User: What surface does this minibinder cover on its target, a GatB/YqeY domain-containing protein from an unclassified Parcubacteria group bacterium?

Target: MSLKQKIQEDLNSALKARENLKRVVLSSLLSAIHNKEIEKRTIQKLQEAAELTDEEIIKVIQTEIKKRKQAIELYEKGNRPELAKKEKEEMDILLKYILI

Starting binder: DEDEDDFKLLERLAELERDLQELGDDFSAELEDRGIEVKFFIRVYLDNGDQPVISVIVSFGGEVWFYEVTSPEEAVAILEENYERLLELAEQ

Advisor: It covers two mostly helical patches. The binder's first helix lies along target Leu15, Arg23, Val24, Ser27 and Ser31. Its three strands cover a stretch from target Lys67 to Glu90, where Ala71, Leu74 and Tyr75 offer hydrophobic surface among charged neighbours. All structures and outcomes here are model predictions, with no experimental testing behind them.

User: Take the best design so far as the parent for each candidate. Binder Phe27 and Ile78, one in each helix, make no steady target contact. Is the F27L, I78T candidate a stronger binder than the starting design?

Advisor: No, it is predicted to be weaker, and the parent stays. The model cannot place it confidently on the target. Contacts don't explain this, though polar threonine might disturb the binder's own packing.

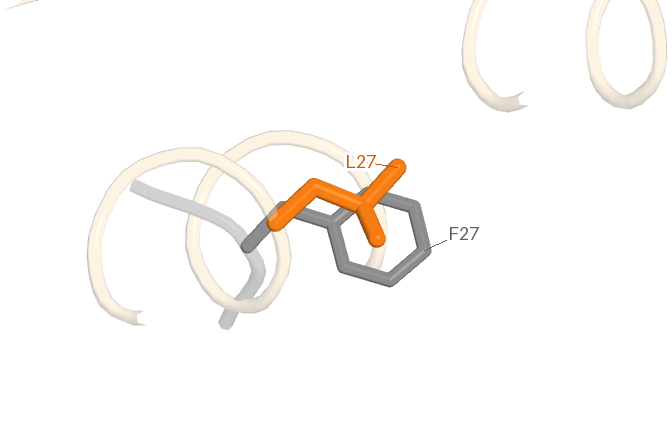
F27L, with no target residue near enough to draw; close-ups show old side chains in gray, new ones in orange and target residues in blue. Here and below, any dashes link polar atoms that lie close in one sampled model; the text follows the consensus of the predictions, so the two can differ.

User: Binder Glu11 rests on target Ser31, Tyr45 grazes target Leu83 and Lys86, and Ile57 lies against target Leu74 and Tyr75. Do E11Q, Y45S and I57L compromise recognition?

Advisor: No, predicted recognition improves, and this becomes the parent. Gln11 hydrogen-bonds to target Asn35 and makes a backbone hydrogen bond with target Ser31. Ser45 has no steady contact, and Leu57 keeps both partners. The neutral amide may suit that polar patch, but the three mutations share the credit.

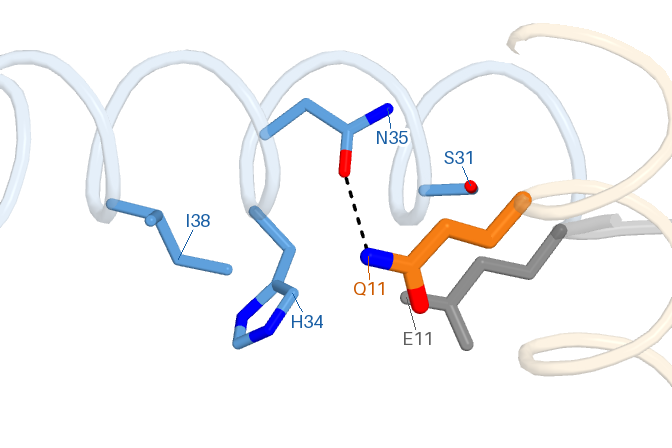
E11Q beside target Ser31, His34, Asn35 and Ile38.

User: Binder Phe7 now touches target Leu30, Ser31 and His34, while Phe66 touches target Tyr75, Arg80 and Leu83. How would F7L with F66V change the interaction?

Advisor: It would strengthen it greatly in the model, so both are carried forward. Leu7 only brushes target Ser27 and Ser31, while Val66 keeps target Tyr75 and Arg80. Binder Val64 gains target Leu74, and binder Glu68 forms a salt bridge with target Arg80. Removing bulky rings may let the surfaces settle together, though neither mutation is isolated.

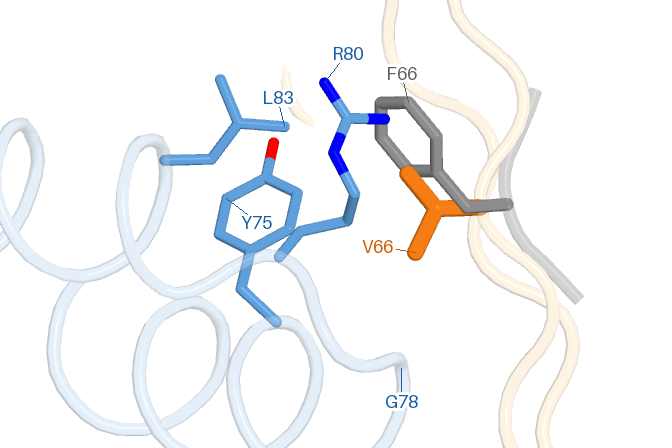
F66V beside target Tyr75, Gly78, Arg80 and Leu83.

User: In the first helix, binder Glu17 forms a salt bridge with target Lys67, and binder Arg18 has no steady partner. Are E17T and R18N bad news for binding?

Advisor: Yes, the prediction is bad news, and both are dropped. Neither new residue holds a target contact. The lost salt bridge may contribute, as may two residues that favor helices less.

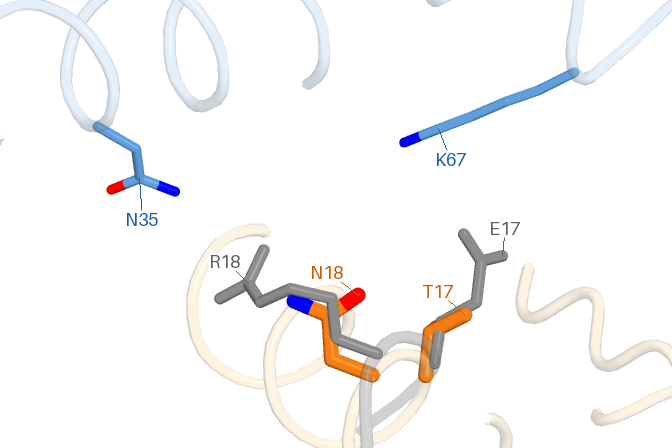
E17T and R18N with target Asn35 and Lys67.

User: Binder Ser55, on the second strand, touches and hydrogen-bonds to target Tyr75. What's S55N likely to do to binding?

Advisor: Likely nothing, by the prediction, so serine stays. Asparagine makes the same contacts, apparently trading one small polar partner for another.

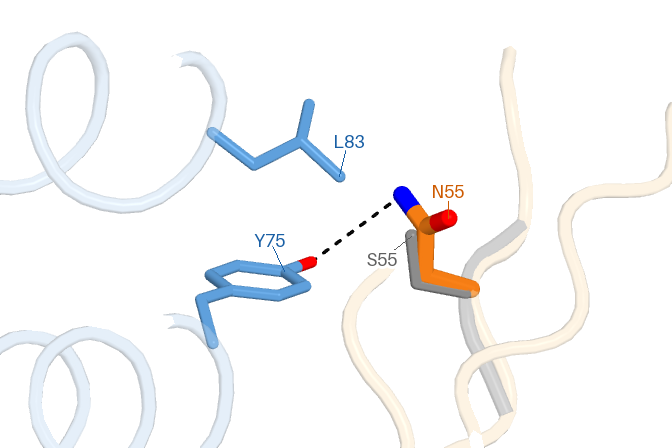
S55N beside target Tyr75 and Leu83.

User: Binder Asp3 grazes target Leu15, and Asn48, in a binder loop, has no steady contact. Is the D3E, N48E candidate stronger than the parent?

Advisor: Yes, it is predicted to be stronger and becomes the parent. Glu3 hydrogen-bonds to target Gln8 and lies against target Leu11 and Leu15, while Glu48 brushes target Asn20. Glutamate's extra reach at position 3 may help, but the two effects can't be separated.

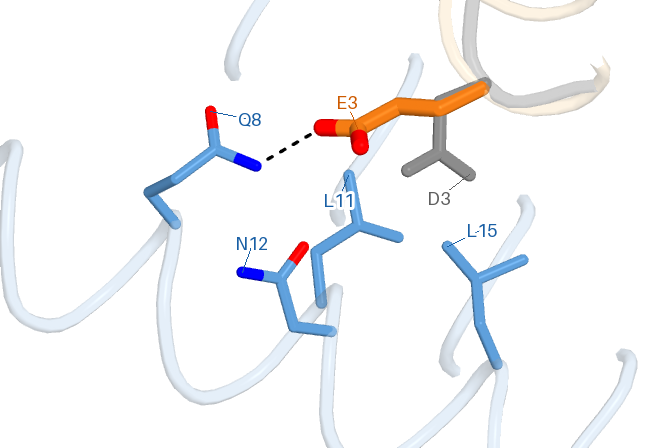
D3E beside target Gln8, Leu11, Asn12 and Leu15.

User: Binder Glu17 pairs with target Lys67, and Val66 rests on target Tyr75 and Arg80. Do E17Q and V66A compromise recognition?

Advisor: Yes, predicted recognition is severely compromised, and the parent stays. No reliable binding arrangement emerges. Glutamine removes a charge, and alanine may be too small to cover the target tyrosine; either could matter.

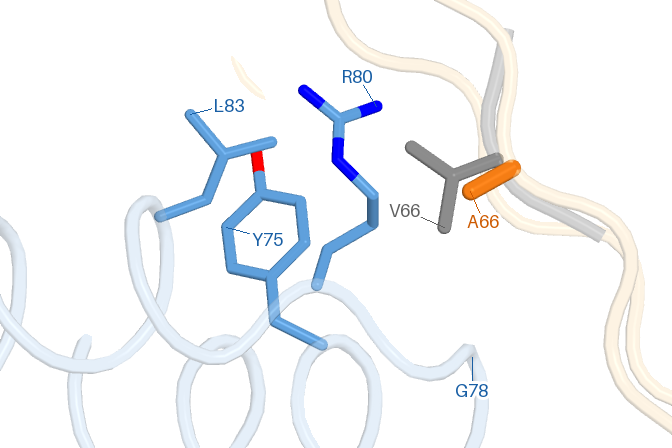
V66A, laid onto the parent's pose, with target Tyr75, Gly78, Arg80 and Leu83.

User: Binder Lys39 skims target Gln70, and Asp50 forms a salt bridge with target Arg23. How would K39Q with D50E change the interaction?

Advisor: It likely wouldn't change it, according to the model, and neither is kept. Gln39 skims target Gln70 and Leu74. Glu50 preserves the salt bridge, suggesting either acid can serve there.

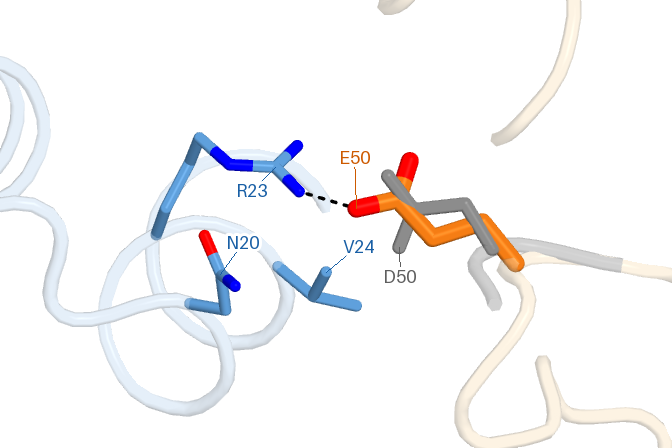
D50E beside target Asn20, Arg23 and Val24.

User: Binder Leu10 touches target Ser27 and Ser28, Glu17 pairs with target Lys67, and Leu57 covers target Leu74 and Tyr75. Are L10F, E17R and L57F bad news?

Advisor: No, they are predicted to be neither good nor bad, so the parent stays. Phe10 adds target Val24, Phe57 keeps both partners, and Arg17 loses the salt bridge. That bridge therefore seems dispensable, unless extra packing offsets its loss.

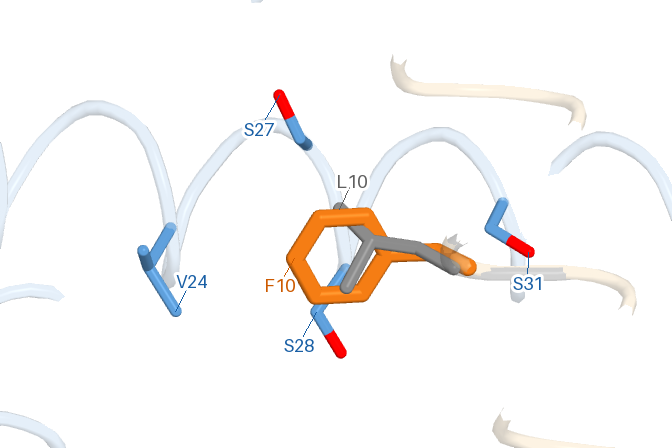
L10F beside target Val24, Ser27, Ser28 and Ser31.

User: Binder Glu3 contacts target Gln8, Leu11 and Leu15, Asp50 pairs with target Arg23, and Val66 meets target Tyr75 and Arg80. What are E3M, D50R and V66F likely to do?

Advisor: Likely diminish binding sharply, the model says, and all are discarded. It finds no dependable placement. Arg50 would face the positive target Arg23, Met3 gives up a polar tip, and Phe66 restores bulk. Any of these could contribute.

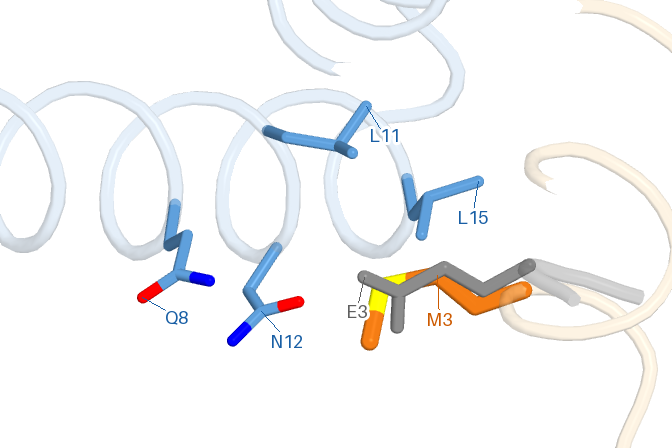
E3M beside target Gln8, Leu11, Asn12 and Leu15.

User: Binder Phe27 still has no steady target contact. Is the candidate with F27L alone stronger than the parent?

Advisor: No, it is predicted to be equivalent and isn't kept. Leu27 also stays off the target. This points toward I78T as the earlier problem, although the parent has since changed.

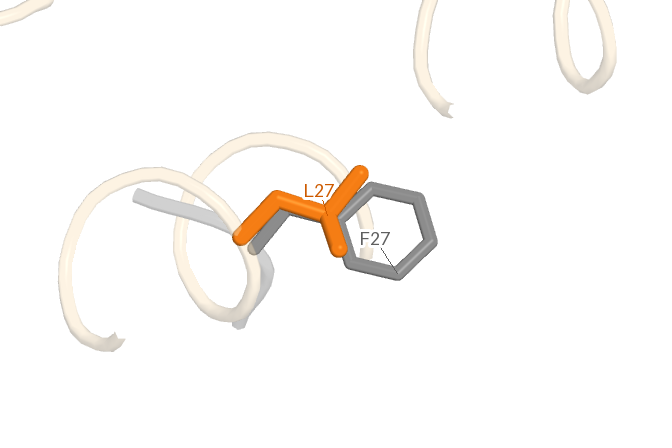
F27L, with no target residue close enough to draw.

User: Binder Ser55 still touches and hydrogen-bonds to target Tyr75. Does S55Y compromise recognition?

Advisor: No, predicted recognition improves, making this the parent. Tyr55 gives up the hydrogen bond and lies against target Leu83. The binder shifts: its Glu3 moves to target Lys16, and its Asp6 settles against target Leu15 and Arg23. The ring probably reaches hydrophobic surface that serine and asparagine cannot, though the shift may also contribute.

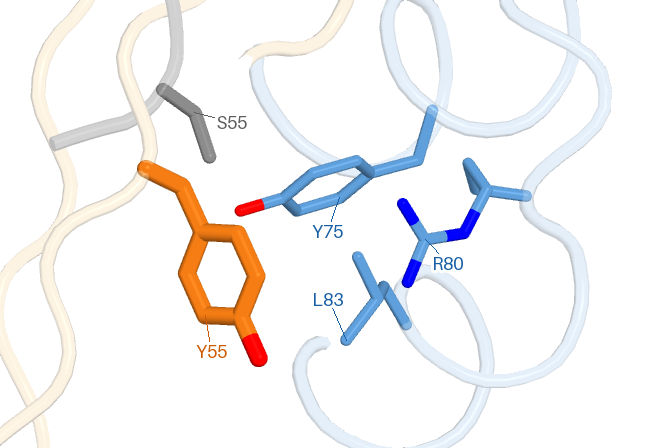
S55Y beside target Tyr75, Arg80 and Leu83.

User: Binder Asp6 touches target Leu15 and forms salt bridges with target Arg18 and Arg23. Binder Phe41 spans target Lys67, Gln70, Ala71 and Leu74. How would D6V with F41L change the interaction?

Advisor: It would weaken it in the model, so the parent stays. Val6 only grazes target Arg23, and Leu41 no longer reaches target Lys67. Lost charge pairing and reduced coverage are both plausible causes.

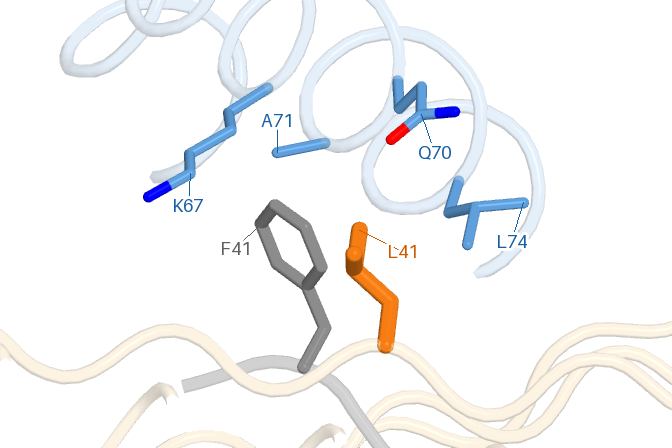
F41L beside target Lys67, Gln70, Ala71 and Leu74.

User: Binder Asp6 holds those two arginines, while binder Leu16 and Gly61 have no steady target contact. Are D6V, L16A and G61D bad news?

Advisor: Yes, bad news in the prediction, and none is kept. Val6 again loses both salt bridges, while Ala16 and Asp61 stay off the target. Binder Glu3 picks up target Arg23, apparently without compensating, though changes within the binder could also matter.

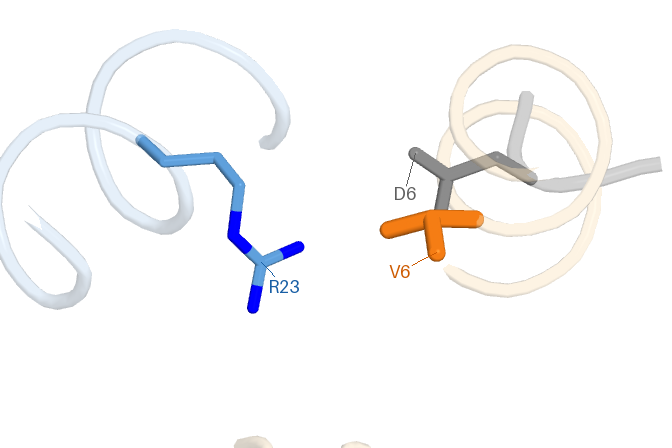
D6V beside target Arg23, with the parent laid onto the new pose.

User: On the first strand, binder Lys39 skims target Gln70, and Phe41 spans target Lys67, Gln70, Ala71 and Leu74. What are K39R and F41L likely to do?

Advisor: Likely diminish binding, by the prediction, so both are dropped. Arg39 gains target Leu74, but Leu41 again misses target Lys67. The broad ring may cover this helix better, though arginine could share the blame.

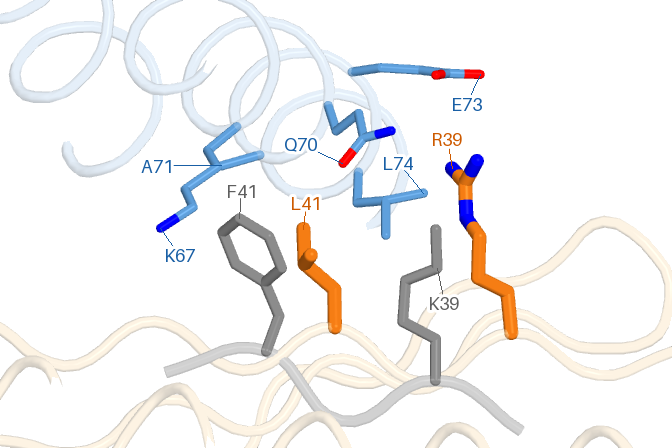
F41L and K39R with target Lys67, Gln70, Ala71, Glu73 and Leu74.

User: Binder Glu3 rests on target Lys16, and Leu57 on target Leu74 and Tyr75. Is the E3A, L57M candidate stronger than the parent?

Advisor: No, it is predicted to be weaker and is set aside. Met57 keeps both partners, but Ala3 merely brushes target Leu15, which binder Asp6 and Leu7 release. A looser helix end is one possible explanation.

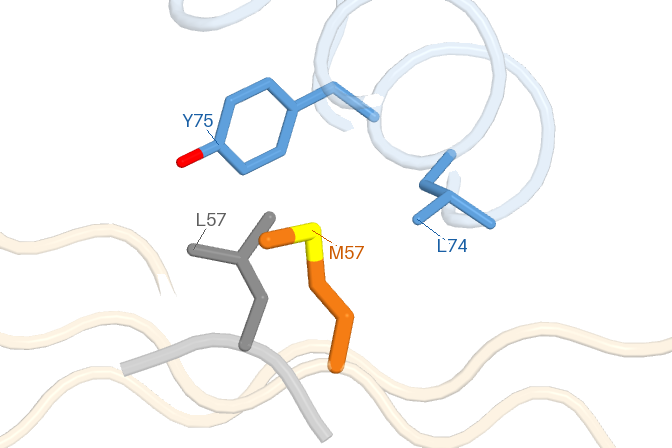
L57M beside target Leu74 and Tyr75.

User: Binder Asp6 pairs with target Arg18 and Arg23, and Lys39 skims target Gln70. Do D6V and K39R together compromise recognition?

Advisor: Yes, predicted recognition is badly compromised, and the parent stays. Val6 loses the salt bridges, Arg39 only grazes target Gln70 and Leu74, and binder Phe41 loses target Lys67. Every D6V candidate fares worse, suggesting the acid matters, although it is never changed alone.

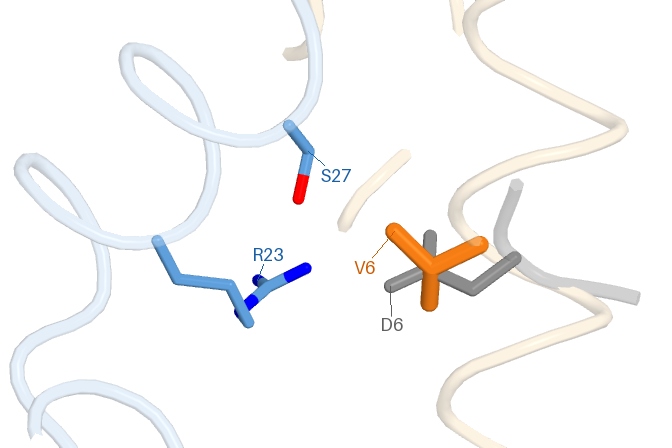
D6V with target Arg23 and Ser27, the parent laid onto the new pose.

User: Binder Leu20 has no steady target contact, and Lys39 lightly touches target Gln70. How would L20A with K39R change the interaction?

Advisor: It would weaken it in the model, so neither is kept. Neither new residue holds the target, and binder Asp6 packs less against target Leu15 and Arg23. Alanine may undermine the helix's support, but K39R also recurs in weaker candidates.

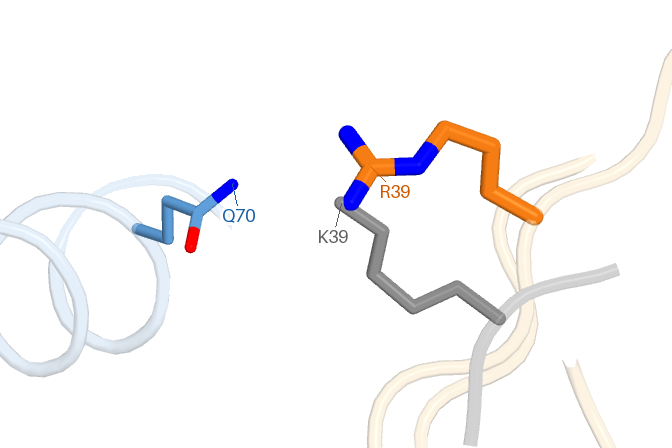
K39R beside target Gln70.

User: Binder Leu31, in the first helix, has no steady target contact. Is L31M bad news?

Advisor: No, the prediction is neither good nor bad, and leucine stays. Met31 also stays off the target, and a similar hydrophobic side chain probably changes little.

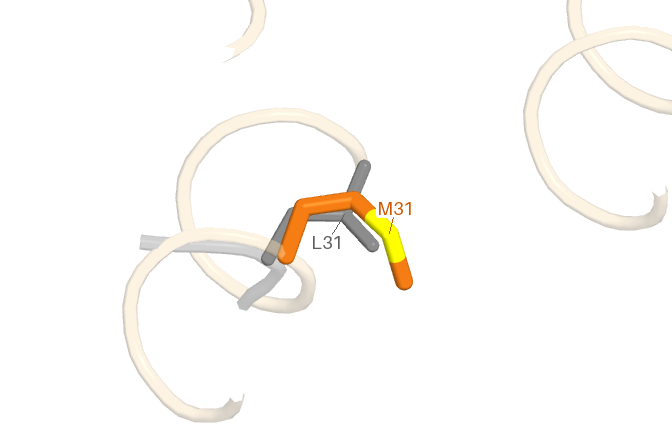
L31M, with no target residue near enough to draw.

User: Which design is best overall?

Advisor: The S55Y candidate, which carries D3E, F7L, E11Q, Y45S, N48E, S55Y, I57L and F66V. It is predicted to bind far better than the start, with a confidently modelled interface.

Final binder: DEEEDDLKLLQRLAELERDLQELGDDFSAELEDRGIEVKFFIRVSLDEGDQPVIYVLVSFGGEVWVYEVTSPEEAVAILEENYERLLELAEQ

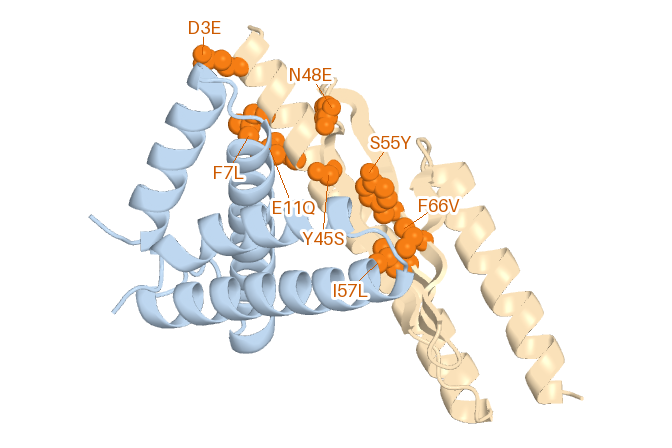
The whole final complex, with the target pale blue, the binder pale orange and side chains that differ from the start as orange spheres.

User: What does this target want from a binder?

Advisor: The predictions favor acids facing its arginines: binder Asp6 and Asp50 pair with target Arg18 and Arg23, and binder Glu68 with target Arg80. Glutamate also seems acceptable at position 50. Binder Arg43 supplies the opposite charge for target Glu87 and Glu90.

Along the binder's first helix, they favor Glu3 against target Lys16, Leu7 against target Leu15, and Leu10 over target Val24 and Ser27.

On the strands, they favor hydrophobic cover of suitable size. Binder Phe41 and Leu57 cover the target's Ala71, Leu74 and Tyr75 patch, flanked by compact valines at 64 and 66. Binder Tyr55 reaches target Leu83, the one gain traced to a single mutation. Binder Ser45 and the Leu46 backbone hydrogen-bond to target Lys86.

The cautions come from combined mutations and are less certain. The predictions favor avoiding loss of the acids at binder positions 3, 6 and 50, arginine at 39, a smaller side chain at 41, alanine or phenylalanine at 66, and smaller or polar replacements for Leu16, Leu20 and Ile78, which may support the binder's own fold.